Engineer: The target is a C-type lysozyme inhibitor domain-containing protein from Pseudomonadota.

Its sequence: MIRHAAIFLLVSLCTACGSYKAVRPSAPIPVVAEAETYSVNYEAANGQRITAVYINSNSPMTVELRQGNTVESLKQIQSWAKGVEYSNLSTRWHVQEGFATLTRRGKPIVFTEIIE

The starting nanobody, numbered sequentially along the chain: EVQLVESGGGVVQPGGSLRLSCAASGFTISDYAMYWYRQAAGIERELIASIAPIDITSYVDSVKGRFTISRDNSENTMYLQMNSLRAEDTGLYYCAKRESAPGGRPPGRRSIKYWGQGTLVTVSS

This is the structural model for those sequences.
Amino acid sequence: MIRHAAIFLLVSLCTACGSYKAVRPSAPIPVVAEAETYSVNYEAANGQRITAVYINSNSPMTVELRQGNTVESLKQIQSWAKGVEYSNLSTRWHVQEGFATLTRRGKPIVFTEIIE
Amino acid sequence: EVQLVESGGGVVQPGGSLRLSCAASGFTISDYAMYWYRQAAGIERELIASIAPIDITSYVDSVKGRFTISRDNSENTMYLQMNSLRAEDTGLYYCAKRESAPGGRPPGRRSIKYWGQGTLVTVSS
């Protein structure tokens, strides 16, 4: 009787495919991914404060600069290994680890990340 | 592999000075923000000073004017110069580094991933 051998072979092939898929990792788990949107607070030496809201789900990525009553939206225009630059028509925001530089009409102001 | 090794701790009288070192390997120290923390007995570790890539420094009020963070990029080493030491400066001092951001993304919120083993500073009269 050949029917049992054919059935078992088909089941074995399906089982092997299923088992093979189950062994494969479905997601990178131990690496904590950065949230798609998050905020960072900054302070300049003159006491000005900016809350930068990074929106990484946009294409290109964007940042909202919140300062007092104003909100400016900037688009990412350049990235390097060590930093990212955002711009609109009047304002640039160049962020690196631990600080960012705000430039308006050619006048740069350094903002330091507020820790804690 | 990132490694941080603190040294330079010791016993000193009030008003004295010490210089701590943090030798870094596995990354270029000038490219990242680096941090000094301290831990007094019975207290959680607290941030006391930071230095960012273009030598932007920050200090908590209790050490401002007495402590100076710096680095020597040719030796891949960060320093903490501690002057006018007080009894409340006694504790275990750690250097620290954040987890790196994914490429092409802004650096995220602070998340310390790497710690040294610490160096003990004792200020006793």

Analyst: All structures and outcomes here are computed predictions about the interface, not measurements.

Engineer: The first round makes A33H and Y35L in CDR1. The binder's Ala33 rests on target Glu97 and hydrogen-bonds to it through the backbone, while Tyr35 meets target Ile115. Where does this variant stand against the starting baseline?

Analyst: Far behind in predicted binding, so it is dropped. No reliable pose emerges. Histidine may crowd Glu97, but either substitution could be responsible.

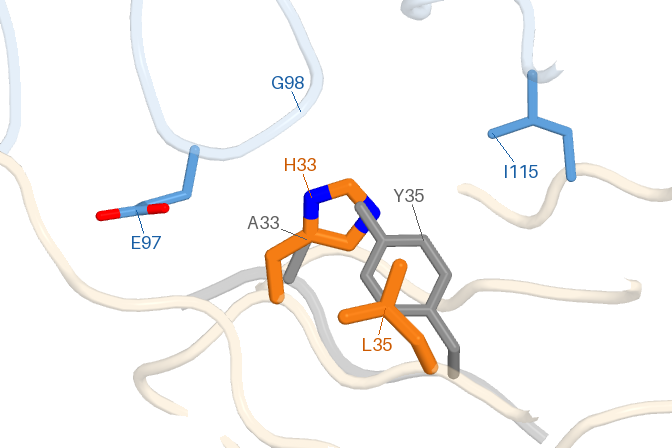
A33H and Y35L near target Glu97, Gly98 and Ile115, with old side chains gray, new ones orange and target residues blue. Here and below, any dashes link polar atoms that lie close in one sampled model; a bond that most other predictions lack is treated as absent in the text.

Engineer: Ala52 in CDR2 touches target Gly98, and Arg105 in CDR3 touches target Met61. Do A52T and R105V weaken binding?

Analyst: No, predicted binding looks unaffected, and the baseline stays. Thr52 adds contact with target Phe99 as the binder's Ile56 loses it, perhaps an even trade. Val105 still meets Met61.

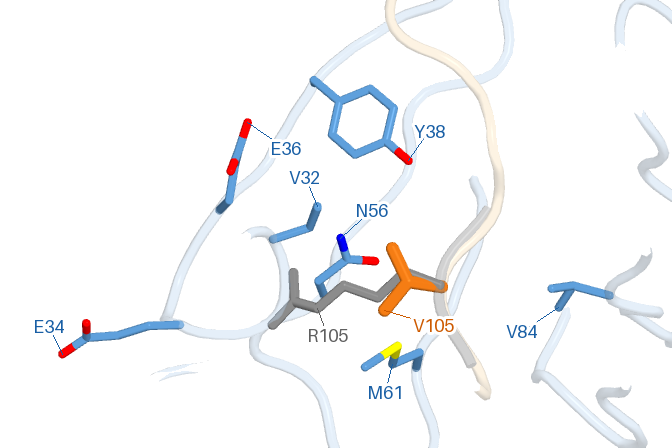
R105V with target Glu36, Asn56 and Met61.

Engineer: Ile54 in CDR2 lies against target Phe99. Pro106 in CDR3 touches target Tyr54 and makes a backbone hydrogen bond to target Tyr38. Do I54M and P106F make a weaker binder?

Analyst: Not weaker, just about equivalent in the prediction, so neither is kept. The pose shifts, Met54 finds no steady partner, and Phe106 meets target Lys82, Gly83, Val84 and Glu97. The new packing may offset the losses.

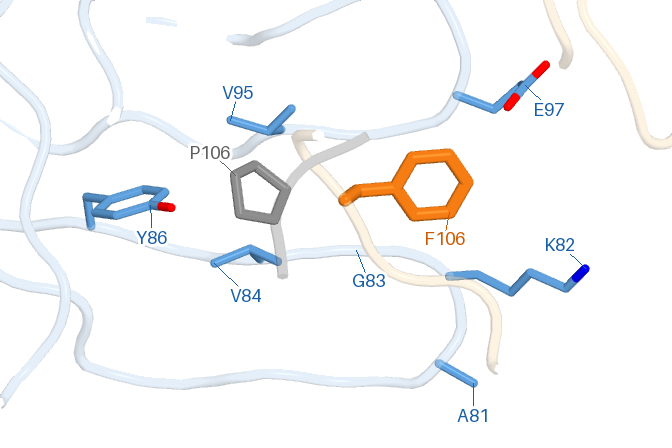
P106F with target Lys82, Gly83, Val84 and Glu97.

Engineer: Asp31 in CDR1 forms a salt bridge with target Lys82. Where does D31E stand?

Analyst: About level in predicted binding, and it is not adopted. The longer side chain keeps the charge and the bridge, which probably explains the tie.

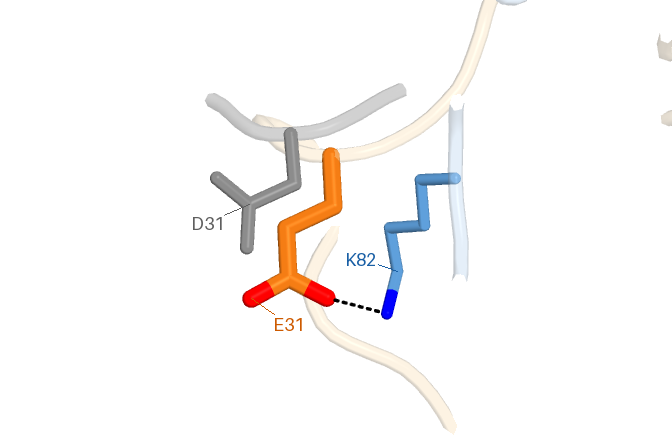
D31E with target Lys82.

Engineer: Does A52W, replacing the small side chain against target Gly98, weaken binding?

Analyst: Yes, it is predicted to, so alanine stays. The variant cannot be placed with confidence, possibly because the indole ring is too large for that space.

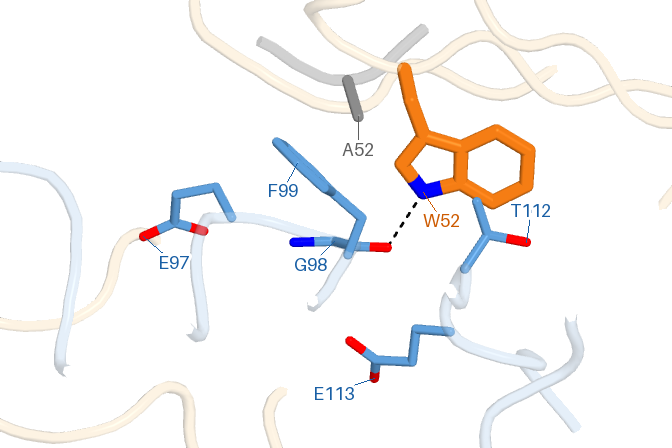
A52W with target Glu97, Gly98, Phe99 and Thr112.

Engineer: Ser50 in CDR2 grazes target Ile115. In CDR3, Arg98 forms a salt bridge with target Glu113, and Arg109 brushes target Tyr38 and Ser39. Do S50D, R98A and R109E make a weaker binder?

Analyst: Yes, a far weaker one by prediction, with no trustworthy pose, and all are discarded. Removing the bridge and adding negative charge near an acidic surface is a plausible cause, though the individual effects are unresolved.

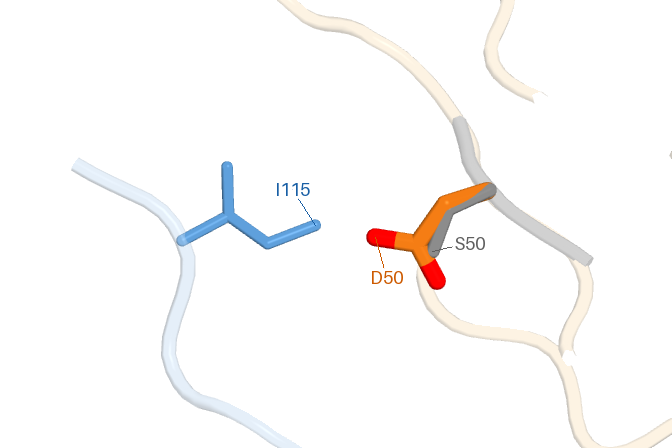
S50D with target Ile115, the variant laid onto the baseline's pose.

Engineer: Where does A52V alone stand, again replacing the alanine on target Gly98?

Analyst: Ahead in predicted binding, and it becomes the baseline. Val52 covers target Gly98 and Phe99, and the binder's Ile54 gains target Val110, although Ala33 loses its hydrogen bond. Threonine reaches the same residues without a gain, so a fully nonpolar branch may matter, but R105V clouds that comparison.

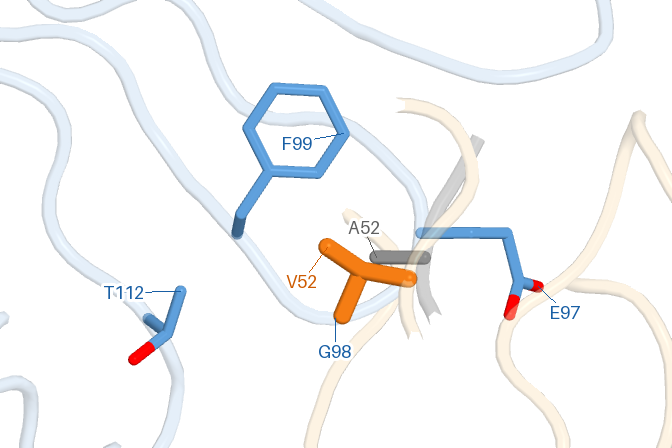
A52V with target Gly98, Phe99 and Thr112.

Engineer: Ile54 now touches target Phe99 and Val110. In CDR3, Pro102 has no steady partner and Arg110 forms a salt bridge with target Glu97. Do I54W, P102V and R110H weaken binding?

Analyst: Yes, in the prediction they do, so none is kept. Trp54 retains both neighbors, while Val102 and His110 make no lasting contact. The lost salt bridge is a likely contributor.

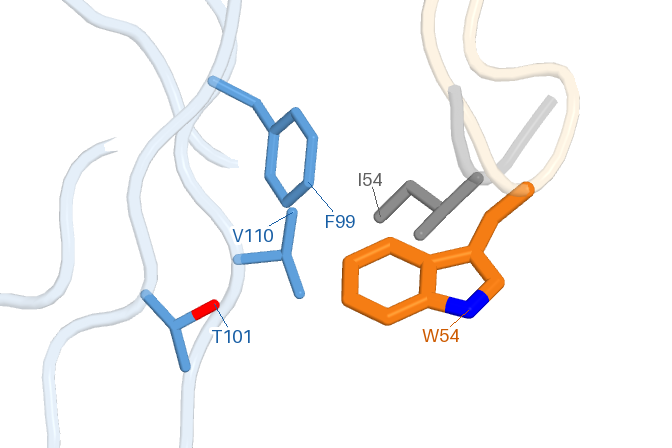
I54W with target Phe99, Thr101 and Val110.

Engineer: In this baseline Tyr35 only skims target Glu113, while Arg105 pairs with target Glu36 and touches Met61. Do Y35N and R105F make a weaker binder?

Analyst: Yes, the modelled binding is far weaker, and the baseline holds. Without a dependable pose, contacts cannot explain the drop.

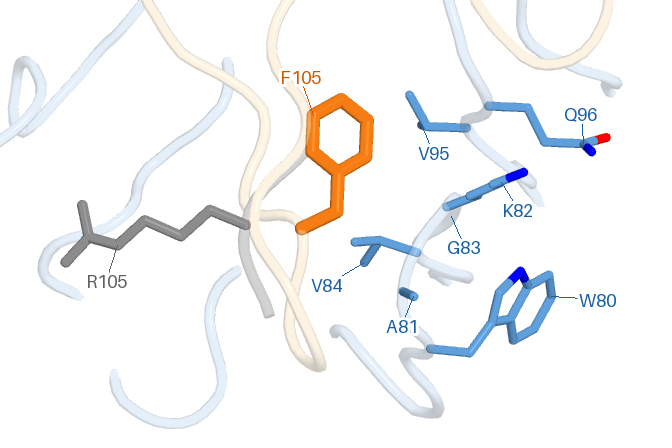
R105F with target Trp80, Lys82, Val84 and Val95.

Engineer: Arg109 leans on target Tyr38. Where does R109P stand?

Analyst: About level in predicted binding, so it is set aside. Pro109 touches target Tyr38 and Val40, suggesting that a compact ring serves about as well here as a charged chain.

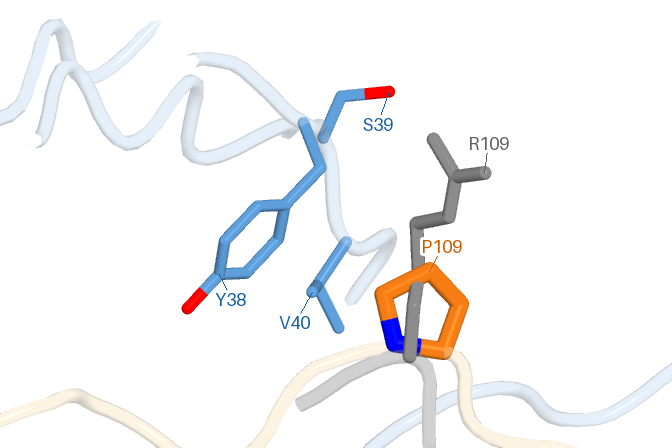
R109P with target Tyr38, Ser39 and Val40.

Engineer: Does R105F alone, replacing the arginine at target Glu36 and Met61, weaken binding?

Analyst: No, computed binding looks about the same, and arginine stays. The pose shifts, leaving Phe105 just brushing target Val84. That points to Y35N, alone or in combination, as the source of the earlier drop, despite the tyrosine's sparse contacts.

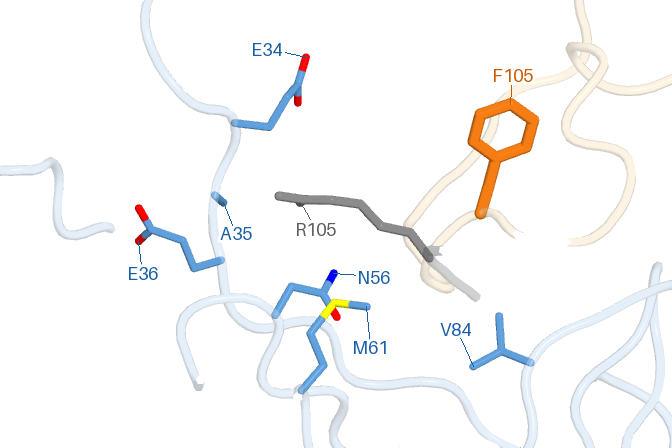
R105F with target Glu36, Met61 and Val84.

Engineer: Ala33 rests on target Glu97, and Tyr35 grazes target Glu113. Do A33G and Y35R make a weaker binder?

Analyst: Yes, weaker by prediction, so both are dropped. Arg35 gains a salt bridge to Glu113, but Gly33 hardly reaches Glu97, and the binder's Tyr32 loses it. The bridge may not repay the looser CDR1 packing.

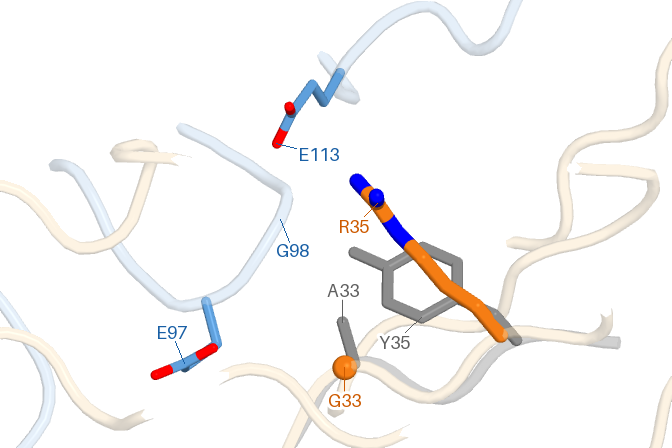
A33G and Y35R with target Glu97, Gly98 and Glu113.

Engineer: Tyr32 lies against target Glu97, Val52 covers target Gly98 and Phe99, and Ser111 in CDR3 skims target Val32. Where does a variant with Y32K, V52Q and S111W stand?

Analyst: Behind the baseline in predicted binding, and it is discarded. Lys32 scarcely meets Glu97 despite its opposite charge, Gln52 loses Phe99, and Trp111 finds no steady partner. Trading good packing for flexible polar chains may be the cost.

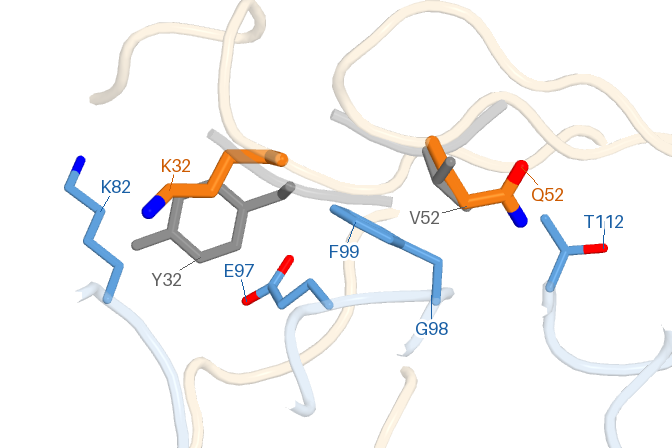
V52Q and Y32K with target Lys82, Glu97, Gly98 and Phe99.

Engineer: In CDR2, Asp55 has no lasting target contact and Ser58 touches target Ile115. Do D55G and S58K weaken binding?

Analyst: No, they are predicted to strengthen it, and both join Val52 in the baseline. Lys58 forms a salt bridge with target Glu43 and a hydrogen bond to target Thr112. Those are plausible reasons, though Gly55, still without a partner, might help by removing a negative charge or easing the turn.

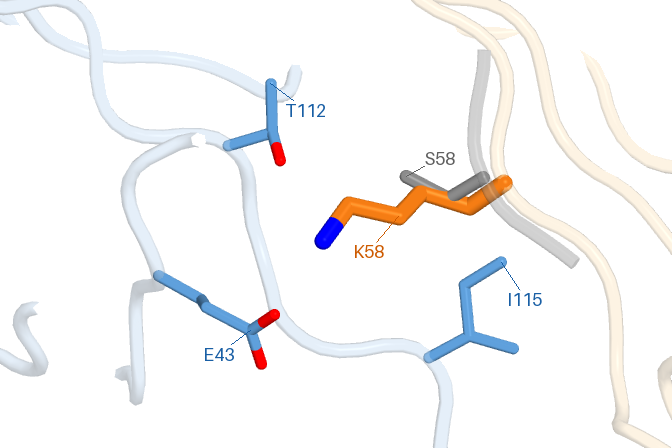
S58K with target Glu43, Thr112 and Ile115.

Engineer: Lys58 has those bonds, Val52 sits on target Gly98 and Phe99, and Ser111 now has no steady contact. Do V52L, K58T and S111G make a weaker binder?

Analyst: Yes, predicted binding falls, and the baseline stays. Leu52 additionally reaches target Thr112, but neither Thr58 nor Gly111 engages the target. Losing the lysine's bonds probably hurts, so leucine cannot be judged separately.

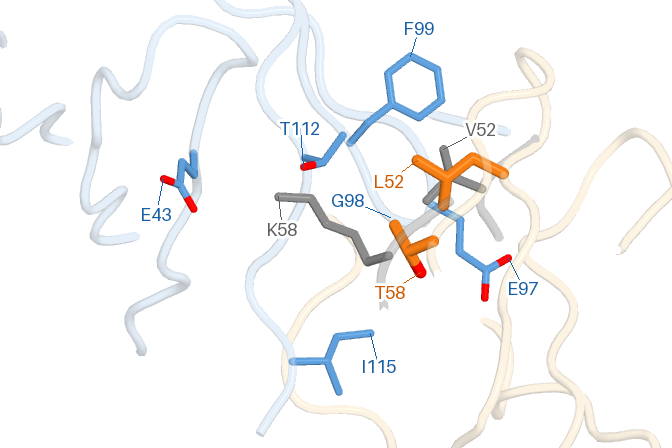
V52L and K58T with target Glu43, Gly98, Phe99 and Thr112.

Engineer: Asp31 pairs with target Lys82, and Ile54 touches target Phe99 and Val110. Where do D31E and I54E leave the design?

Analyst: Behind in predicted binding, so neither is kept. Glu31 loses Lys82, and Glu54 retains only Phe99. Since D31E alone is neutral on the starting design, a charge on that hydrophobic patch is the likelier problem.

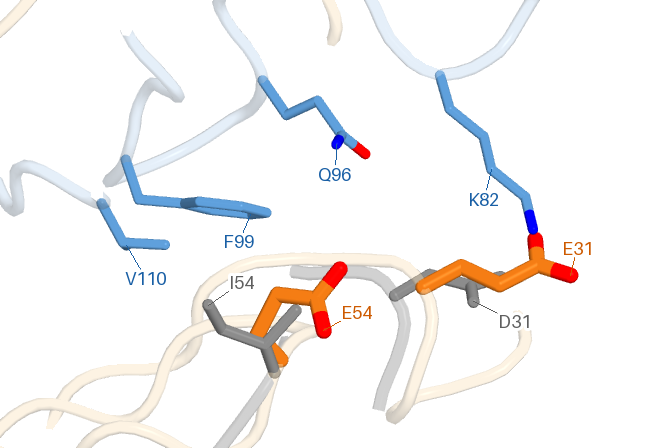
I54E and D31E with target Lys82, Phe99 and Val110.

Engineer: Val52 covers target Gly98 and Phe99. In CDR3, Gly108 and Arg109 both lightly touch target Tyr38, Val40 and Glu113. Do V52I, G108P and R109P weaken binding?

Analyst: No, they are predicted to strengthen it greatly, and all are kept. Ile52 extends to target Thr112, Pro108 rests on Tyr38 and Pro109 on Val40. The binder's Ala33 regains its hydrogen bond to target Glu97, and Lys58 adds one to the backbone of target Glu113. Fuller packing and a stiffer loop may both contribute. R109P alone is neutral on an earlier baseline, and the other substitutions are never isolated.

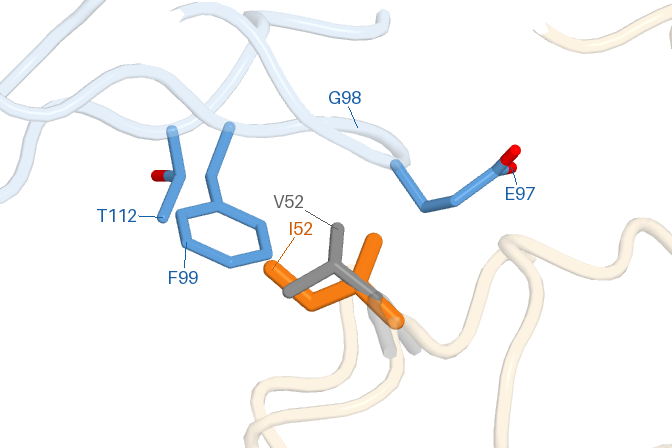
V52I with target Glu97, Gly98, Phe99 and Thr112.

Engineer: Which design is best overall?

Analyst: The one carrying A52I, D55G, S58K, G108P and R109P. Its predicted binding is far better than the start's, and its interface is modelled with confidence.

Its sequence: EVQLVESGGGVVQPGGSLRLSCAASGFTISDYAMYWYRQAAGIERELIASIIPIGITKYVDSVKGRFTISRDNSENTMYLQMNSLRAEDTGLYYCAKRESAPGGRPPPPRSIKYWGQGTLVTVSS

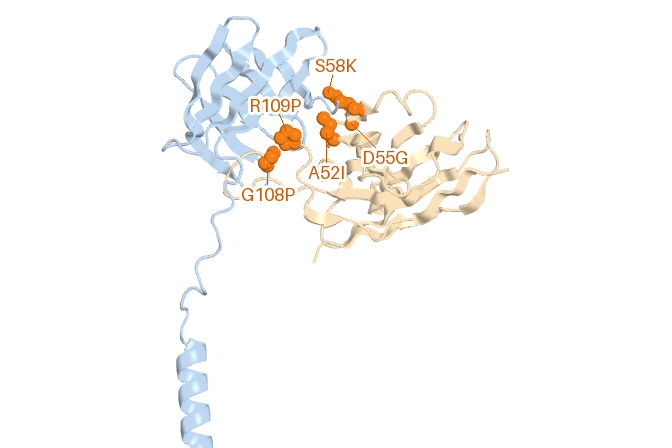
The whole final complex, with the target pale blue, the binder pale orange and side chains that differ from the start as orange spheres.

Engineer: What does this target want from a binder?

Analyst: In CDR2, the predictions favor a medium, branched, nonpolar side chain at position 52, valine or isoleucine, over target Gly98 and Phe99. They also favor a hydrophobic residue at 54, and lysine at 58 facing target Glu43 and Thr112, accompanied by glycine at 55.

In CDR1, they favor keeping Tyr32 and the small Ala33 against target Glu97, an acid at 31 for target Lys82, and Tyr35, although contacts do not explain its value. In CDR3, they favor Arg98 opposite target Glu113, keeping Arg110, and, alongside Ile52, prolines at 108 and 109 against target Tyr38 and Val40. Binder positions 105 and 106 look more tolerant.

The predictions argue against tryptophan at 52. Less certainly, because those substitutions come in groups, they also argue against glutamine at 52, an acid at 54, replacing Ala33 or Tyr35, and stripping positive charge from the residues that face target Glu43, Glu97 and Glu113.